# Reading a nanobody interface, swap by swap

A glycine with an exposed backbone sits between tryptophans on our target, the DNA-binding domain-containing protein of the methylated-DNA-[protein]-cysteine S-methyltransferase family from Actinomycetes. Nearby lie an acidic, proline-containing loop and a helix bearing more acidic side chains.

Target sequence: MVDPEPDEYSQDVLDLVERIPSGRVMSYGDIAEYLERGGPRQVGAVMAGWGGAVPWWRVVRADGRPPSCHEARALSHYASEATPMRPRSDRVDMRRARWEGPQGL

Starting binder, a 122-residue nanobody: EVQLLESGGGEVQPGGSLRLSCAASGFTLSTGIMSWYRQAPGKQREWVSTILGYEGIQYAESVKGRFTISRDNAKNTLYLQMSSLRAEDTAVYYCAKRDLGILRRREGKMSWGQGTLVTVKP

Predicted structure:
Amino acid sequence: MVDPEPDEYSQDVLDLVERIPSGRVMSYGDIAEYLERGGPRQVGAVMAGWGGAVPWWRVVRADGRPPSCHEARALSHYASEATPMRPRSDRVDMRRARWEGPQGL
Amino acid sequence: EVQLLESGGGEVQPGGSLRLSCAASGFTLSTGIMSWYRQAPGKQREWVSTILGYEGIQYAESVKGRFTISRDNAKNTLYLQMSSLRAEDTAVYYCAKRDLGILRRREGKMSWGQGTLVTVKP
């Protein structure tokens, strides 16, 4: 019997992702840097297992590409949230959309 | 305050079906992690199924193909559709919510309903 529960690191990643505002994004690397633990690969593993619990489309690759497994759904979310996009591109405009994380933590 | 209220339990014959409901208040069902658990008399509570707020559904092996978890975001209600019920499915069924730690305090990481009894009788 499996009791699916995220570990402490996964909870910290998911908590941060849940706080990313509509229309903003963070890269996998941005999340790792904010938490000062792990790297982009470890954040990616958390999102692959648990991303469905949070606004997963707001986590993007460093160059603004959407998560690879659900690209069409991510693009739909960016349109509805007015997320800044690069012209004629499926990439988020990281310069305008990047969120720096919660203040005071 | 997070509150979870299960309903829909009752007596059913083997092979029968029931739909359990869990009315949620104090949070929006469309986020986070929601689960069903069950506890048969004299046994430990066991995990049944989980639905993630945006995408993803998981089932315990013992219920795969027979139970379906779903939600209705407009009614803020979680469901467990149970079919092909067996005697070993007799238990009190609990709805549970896992908080993802937006609040700094982690006490009550799981919020539980009071449970609804399902009895599968010959």
């Amino acid at each position: 019997m499996v009791d699916p529960e995220p570990d402490e690191y996964s909870q910290d990643v998911l908590d941060l992702v849940e706080r990313i505002p509509s229309g903003r994004v963070m890269s996998y690397g941005d999340i790792a840097e904010y938490l000062e633990r792990g790297g982009p690969r470890q954040v990616g593993a958390v999102m692959a297992g648990w991303g469905g619990a949070v606004p997963w489309w707001r986590v993007v690759r460093a160059d603004g590409r959407p998560p690879s497994c659900h690209e069409a759904r991510a693009l739909s979310h960016y349109a509805s949230e007015a997320t800044p996009m690069r012209p004629r591109s499926d990439r988020v405009d990281m310069r305008r959309a990047r969120w720096e994380g919660p203040q005071g933590l | 305050e997070v509150q979870l209220l299960e309903s829909g339990g009752g007596e059913v014959q083997p092979g029968g079906s029931l739909r359990l409901s869990c009315a949620a208040s104090g949070f929006t069902l469309s986020t986070g992690i929601m689960s069903w658990y069950r506890q048969a008399p004299g046994k430990q509570r066991e995990w049944v199924s989980t639905i993630l707020g945006y995408e993803g559904i998981q089932y315990a092996e013992s219920v795969k193909g027979r139970f379906t978890i779903s939600r209705d975001n407009a009614k803020n209600t979680l469901y467990l559709q149970m079919s092909s019920l067996r005697a070993e499915d007799t238990a009190v069924y609990y709805c549970a919510k896992r908080d993802l730690g937006i609040l700094r305090r982690r006490e009550g990481k799981m919020s539980w309903g009071q449970g609804t009894l399902v009895t599968v009788k010959p």

Numbering is sequential along each chain and follows no antibody scheme. Every structure and binding change here comes from a computational model, with nothing measured. Each mutant is built on the best design so far and compared with it, and all swaps are in the binder.

## 1. Q58K

Binder Q58, in CDR2, only grazes target P4. If the starting design acquires Q58K, which direction does binding move?

Result: Upward, most likely. The lysine hydrogen-bonds to the backbone of target G49 and rests against W50. Its long hydrocarbon stem probably suits the ring while its amine reaches the backbone. Q58K is carried forward.

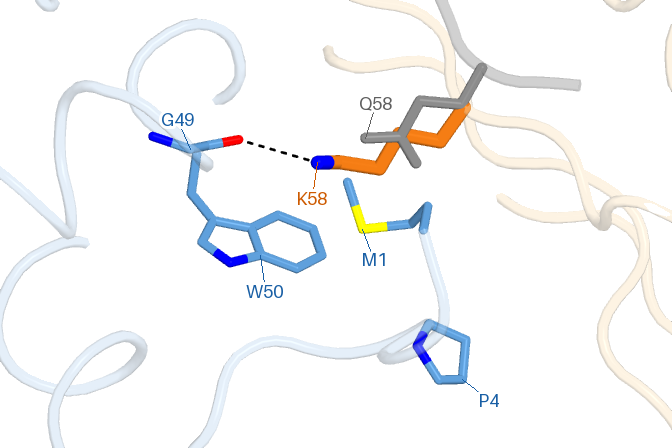
Q58K near target P4, G49 and W50, with the old side chain gray, the new one orange and target residues blue. Dashes in these pictures mark polar contacts in a single prediction; the text follows the consensus of the predictions, so the two can differ.

## 2. L52N/L103K

In CDR2, L52 lies against target W50, G52 and A53; in CDR3, L103 meets target D15. What is your verdict on L52N/L103K: a help, a hindrance, or neither?

Result: A large hindrance, the model predicts. No reliable pose emerges, so the new contacts are unknown. Putting a polar amide against a nonpolar patch is a plausible cause, but either swap could contribute. Both are dropped.

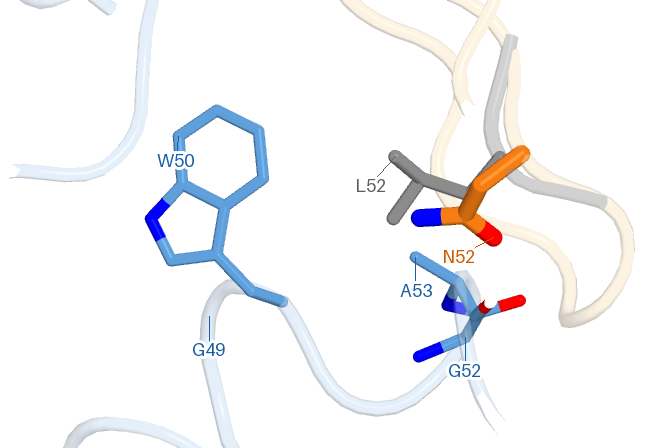
L52N laid onto the earlier pose, beside target G49, W50, G52 and A53.

## 3. L52R

This swap changes only the leucine covering target W50, G52 and A53. Which label fits L52R: beneficial, detrimental, or neutral?

Result: Strongly detrimental in the prediction, with no trustworthy pose. The patch probably favors a compact hydrophobic partner over a long, charged one that is costly to bury. L52 stays.

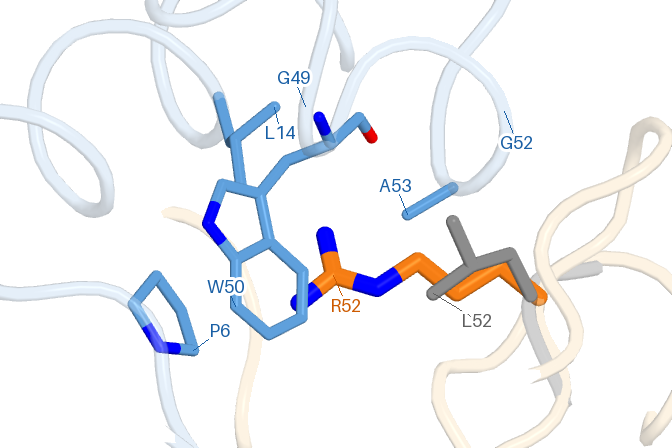
L52R overlaid on the earlier pose, with target residues including W50, G52 and A53.

## 4. T31I/Y54L

T31 in CDR1 brushes target A53. Y54 in CDR2 lies along target G52 through W57 and shares a backbone hydrogen bond with G52. Does T31I/Y54L improve complementarity?

Result: No, predicted binding worsens sharply, and the model cannot place the binder with confidence. Leucine may cover too little of the surface under the tyrosine ring, though T31I could share the blame. Neither swap is kept.

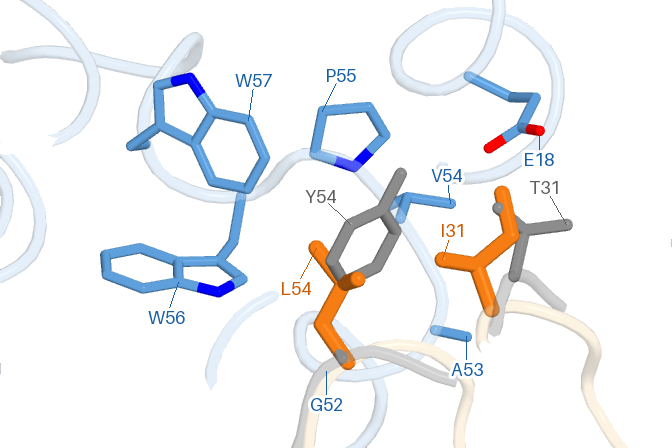
Y54L and T31I laid onto the earlier pose, near target E18 and G52 through W57.

## 5. L52N/Y54K

Together, binder L52 and Y54 cover target W50 and the stretch from G52 to W57. What happens to binding with L52N/Y54K?

Result: It is predicted to get much weaker. There is no dependable pose to inspect, but making both side chains more polar presumably removes much of CDR2's hydrophobic contact. The mutant is set aside.

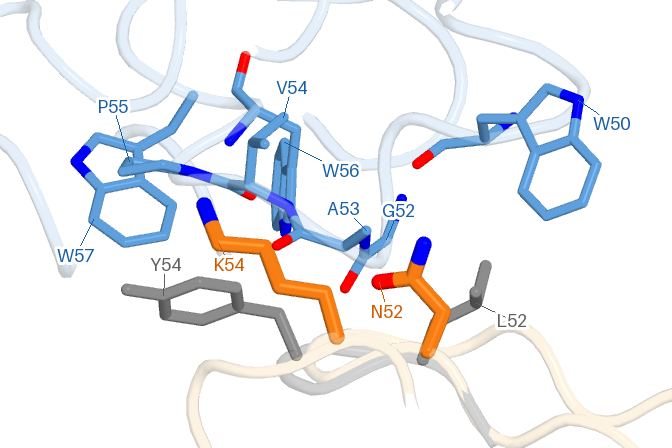
Y54K and L52N overlaid on the earlier pose, beside target W50 and G52 through W57.

## 6. R98F/L103P

In CDR3, R98 rests on target E5 and P6, with a salt bridge to E5 and a hydrogen bond to Q11. Binder L103 touches target D15. If the best design so far acquires R98F/L103P, which way does binding move?

Result: Far upward, most likely. F98 fits against target E5, P6 and Q11, while P103 just grazes target R19. Binder W47 and K58 gain contact with target V2, and M110 with target E5. A flat ring may suit this surface better than a charge, and proline may steady the loop, but their effects are not separated. Both are carried forward.

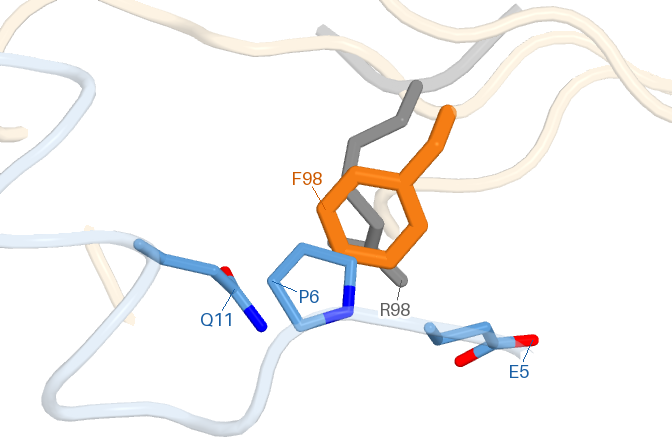
R98F beside target E5, P6 and Q11.

## 7. M110N

M110, late in CDR3, leans on target E5. Is M110N a help, a hindrance, or neither?

Result: Neither, really, according to the model. Asparagine hydrogen-bonds to E5, while binder G101 loses its backbone hydrogen bond to target D15. The gains and losses may simply cancel. The swap is not adopted.

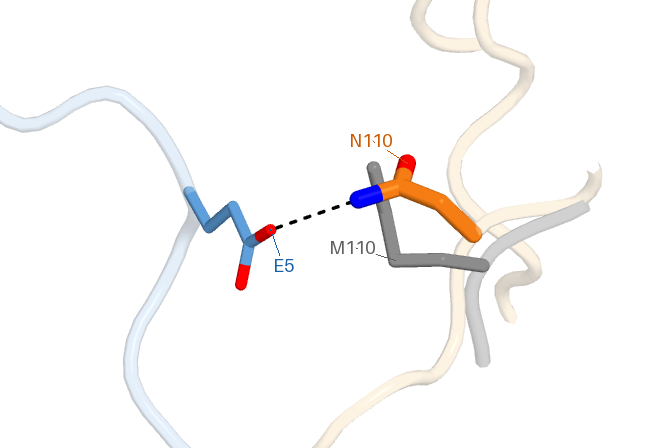
M110N beside target E5.

## 8. L100K/G101R

In CDR3, L100 touches target L14, and the backbone of G101 hydrogen-bonds to target D15. Would you label L100K/G101R beneficial, detrimental, or neutral?

Result: Detrimental, as computed. K100 and R101 form salt bridges with target E18 and D15, respectively. However, binder G32 loses its backbone bond to target A53, and K58 leaves target V2. The charge pairs apparently fail to repay a poorer fit elsewhere, and both swaps are dropped.

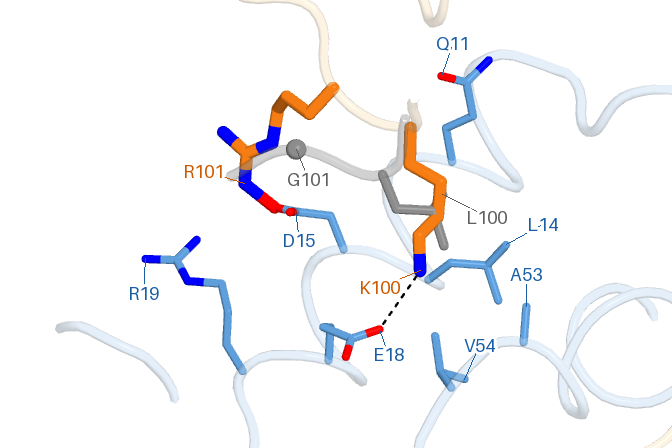
L100K and G101R among target residues including L14, D15 and E18.

## 9. T28S/R106E

T28 in CDR1 has no lasting target contact, and R106 in CDR3 only skims target E8. Does T28S/R106E improve the fit?

Result: No, predicted binding is about unchanged. Neither new residue holds the target, which may explain the tolerance. Binder R104 gains contact and a salt bridge with target E8, while M110 loses touch with target E5. The best design so far stands.

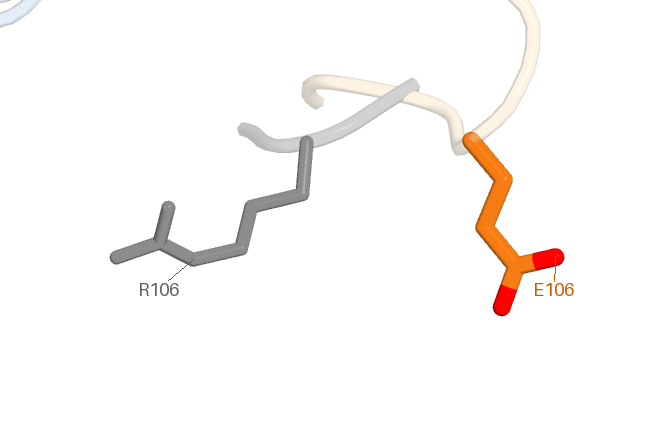
R106E, with the old binder laid onto the new pose and no target residue close enough to draw.

## 10. F98H/G101S

Binder F98 sits against target E5, P6 and Q11, and G101 bonds through its backbone to target D15. What happens if we go with F98H/G101S?

Result: Modelled binding gets weaker. Histidine stays against E5 and P6 and hydrogen-bonds to Q11, but serine merely brushes D15. The more polar ring, the lost backbone bond, or both could be responsible. Neither swap is retained.

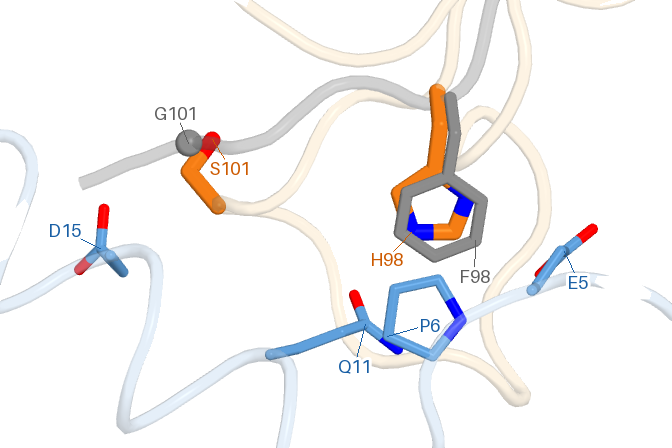
F98H and G101S beside target E5, P6, Q11 and D15.

## 11. F98T

Here only the ring facing target E5, P6 and Q11 is replaced. Supposing the binder acquires F98T, where does binding go?

Result: Steeply downward, most likely. Threonine keeps only a faint contact with E5. This single swap shows that the position matters in the model, probably because a short side chain cannot span the gap between the target's loop and helix. F98 stays.

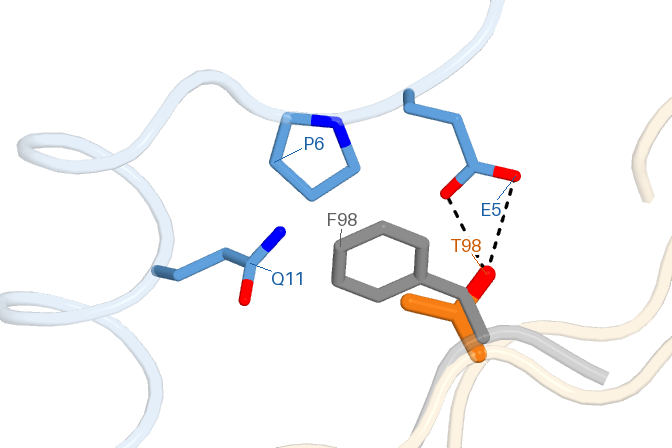
F98T beside target E5, P6 and Q11.

## 12. S35Y/R105K

Neither S35 in CDR1 nor R105 in CDR3 touches the target consistently. What is your verdict on S35Y/R105K: help, hindrance, or neither?

Result: Neither, in the prediction. Y35 lies against target P4 and hydrogen-bonds to its backbone, while K105 remains unengaged. Binder K58 loses its packing with target V2 and W50, so contact seems to be traded rather than added. The mutant is left behind.

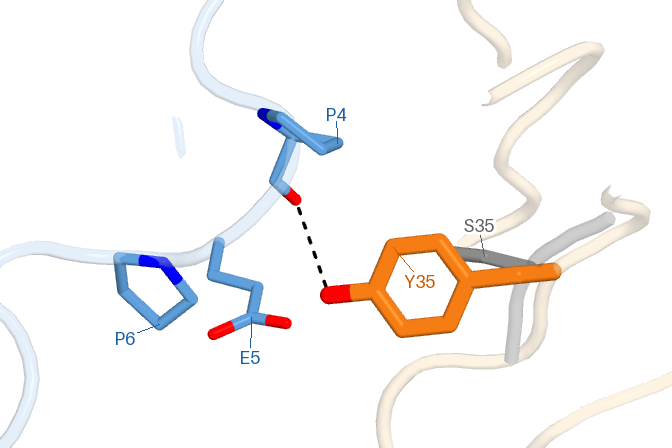
S35Y beside target P4, E5 and P6.

## 13. L100V

Binder L100 meets L14 on the target's acidic helix. Is L100V beneficial, detrimental, or neutral?

Result: Neutral, by the model's estimate. Valine keeps the L14 contact and also reaches target E18, while binder M110 slips off target E5. A smaller hydrophobic side chain appears adequate here but offers no advantage, so L100 remains.

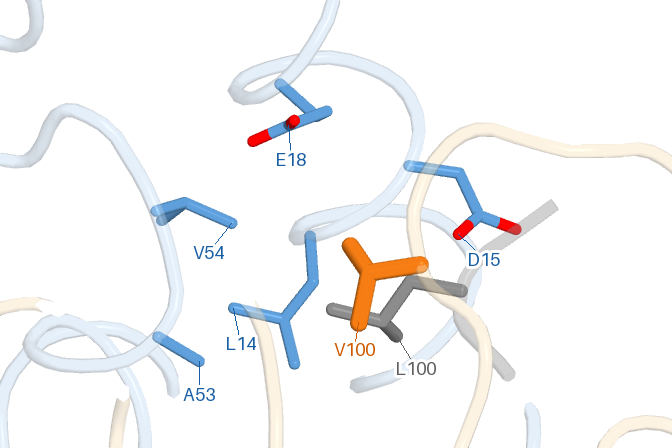
L100V with target L14, D15, E18, A53 and V54.

## 14. L52N/L100R

Binder L52 covers target W50, G52 and A53, and L100 rests on target L14. Does L52N/L100R make the surfaces more complementary?

Result: No, computed binding worsens greatly, and no convincing pose is found. This matches the earlier mutants lacking L52, suggesting the same loss of hydrophobic contact, although L100R may add to it. Both leucines stay.

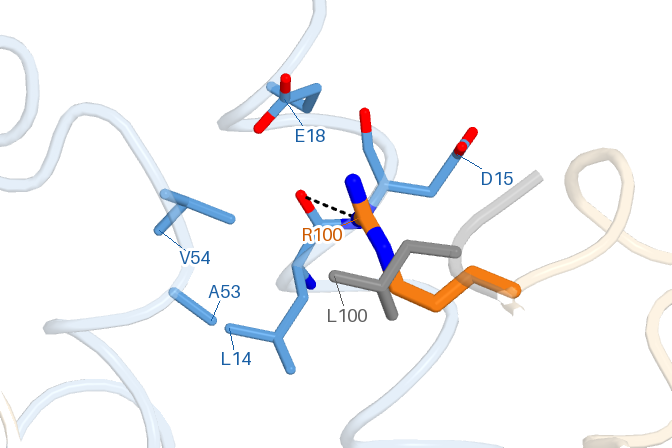
L100R with target L14, D15, E18, A53 and V54.

## 15. F98V/R106F

Binder F98 spans target E5, P6 and Q11, whereas R106 hardly reaches target E8. What becomes of binding with F98V/R106F?

Result: It is expected to get much weaker. V98 only grazes E5, and F106 finds no steady partner. Binder K58 and M110 also lose their contacts with target V2 and E5. The resemblance to F98T points to the missing ring at position 98 as the likely cause. Both swaps are discarded.

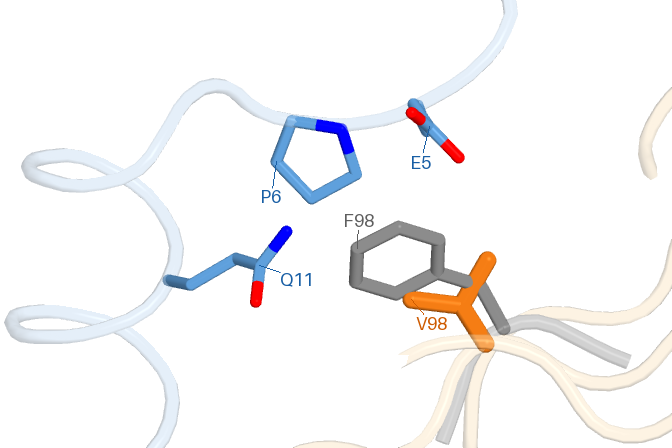
F98V beside target E5, P6 and Q11.

## 16. I33W/L100N

I33 in CDR1 nestles among target P6, W50 and A53, while L100 touches target L14. If the best design so far takes on I33W/L100N, which direction does binding move?

Result: Far downward, most likely. W33 keeps the same neighbors, but the pose shifts and N100 makes no stable contact. Binder G32 loses its backbone bond to target A53, and W47 and Y54 lose packing with target V2 and G52, respectively. Tryptophan may crowd the interface while asparagine gives up a hydrophobic contact. Neither is kept.

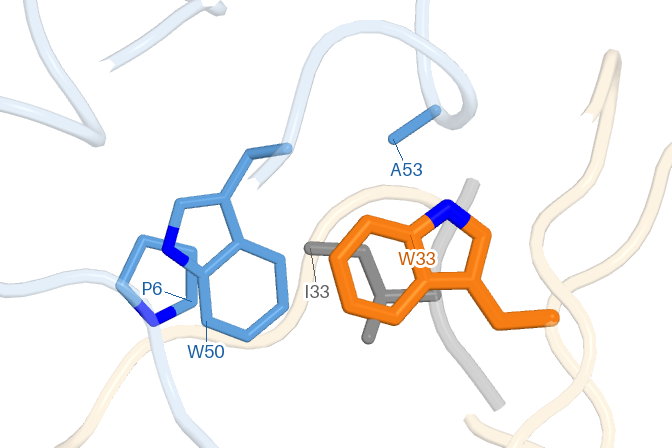
I33W among target P6, W50 and A53.

## 17. D99N/M110Y

In CDR3, D99 has no steady partner on the target, and M110 rests on target E5. Would you call D99N/M110Y a help, a hindrance, or neither?

Result: A help, the model predicts. Y110 both lies against E5 and hydrogen-bonds to it, and binder K109 gains a salt bridge to the same residue. N99 stays unengaged, though removing a negative charge may suit this acidic site. Either swap could account for the gain, and both are carried forward.

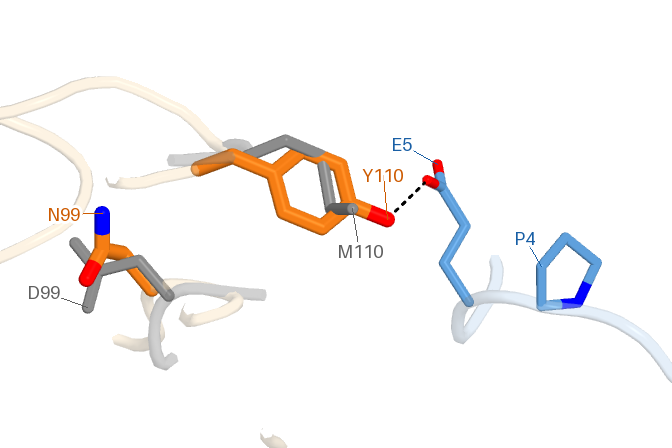
M110Y and D99N with target P4 and E5.

## 18. G53D/Y54T

G53 in CDR2 lightly touches target G52 and A53. Binder Y54 covers target G52 through W57 and bonds to the G52 backbone. Which label suits G53D/Y54T: beneficial, detrimental, or neutral?

Result: Severely detrimental, as modelled. D53 contacts target G52 and forms a salt bridge with R73, while T54 touches only target W56 and H70. Binder E55 loses its own bridge to R73, and the backbone bonds from binder positions 32, 54 and 55 disappear. The new charge pair probably cannot offset this disruption. The mutant is dropped.

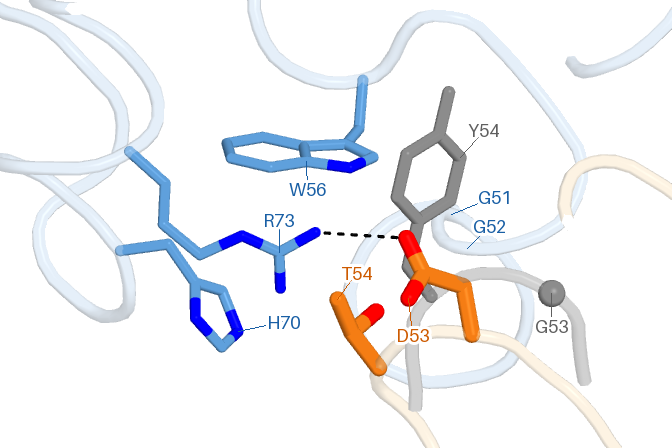
Y54T and G53D near target G52, W56, H70 and R73, with the old binder laid onto the new pose.

## 19. Y54V/L100Q

Binder Y54 lies along target G52 through W57, and L100 now contacts target Q11, L14 and D15. Does Y54V/L100Q improve complementarity?

Result: No, predicted binding is far worse. V54 preserves the backbone bond but lies against only target G52 and W56. Q100 exchanges the leucine's packing for a hydrogen bond to the backbone of target Q11. Reduced nonpolar contact at either or both positions is the likely cost. Neither swap is adopted.

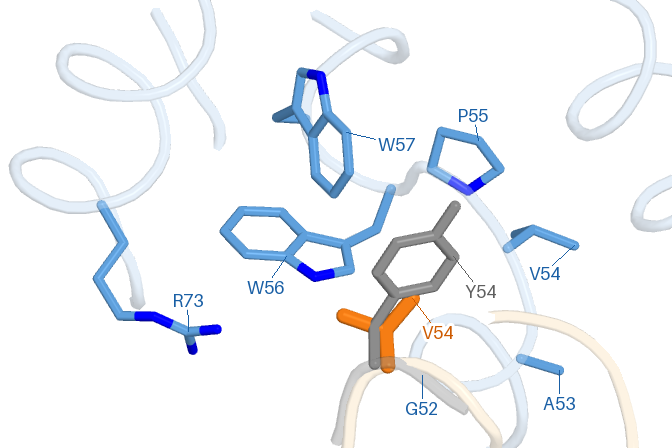
Y54V beside target G52 through W57 and R73.

## What this target wants

The best design overall carries Q58K/R98F/D99N/L103P/M110Y. It is predicted to bind far better than the start, with a confidently modelled interface.

Final sequence: EVQLLESGGGEVQPGGSLRLSCAASGFTLSTGIMSWYRQAPGKQREWVSTILGYEGIKYAESVKGRFTISRDNAKNTLYLQMSSLRAEDTAVYYCAKFNLGIPRRREGKYSWGQGTLVTVKP

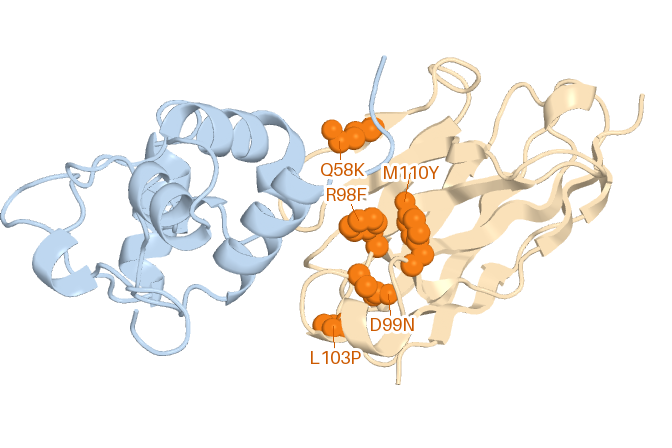
The whole final complex, with the target pale blue, the binder pale orange and side chains that differ from the start as orange spheres.

The predictions favor hydrophobic and aromatic cover around target G52: leucine at binder position 52, tyrosine at 54 and probably a moderately sized residue such as isoleucine at 33. Of these, only position 52 is changed on its own. Backbone hydrogen bonds from binder G32, Y54 and E55 accompany this packing, and lysine at 58 extends it to target G49 and W50.

In CDR3, they favor phenylalanine at 98, against target E5, P6 and Q11, and leucine or valine at 100, against target L14. Glycine at 101 supplies a backbone bond to target D15. Binder N99, P103 and Y110 belong to favorable pairs of swaps, so their individual worth is uncertain.

The predictions argue against polar or charged residues at 52, short ones at 98, and probably loss of the ring at 54 or added bulk at 33. Even on this acidic surface, a new salt bridge or hydrogen bond tends to bring no predicted gain when existing contacts are lost along the way.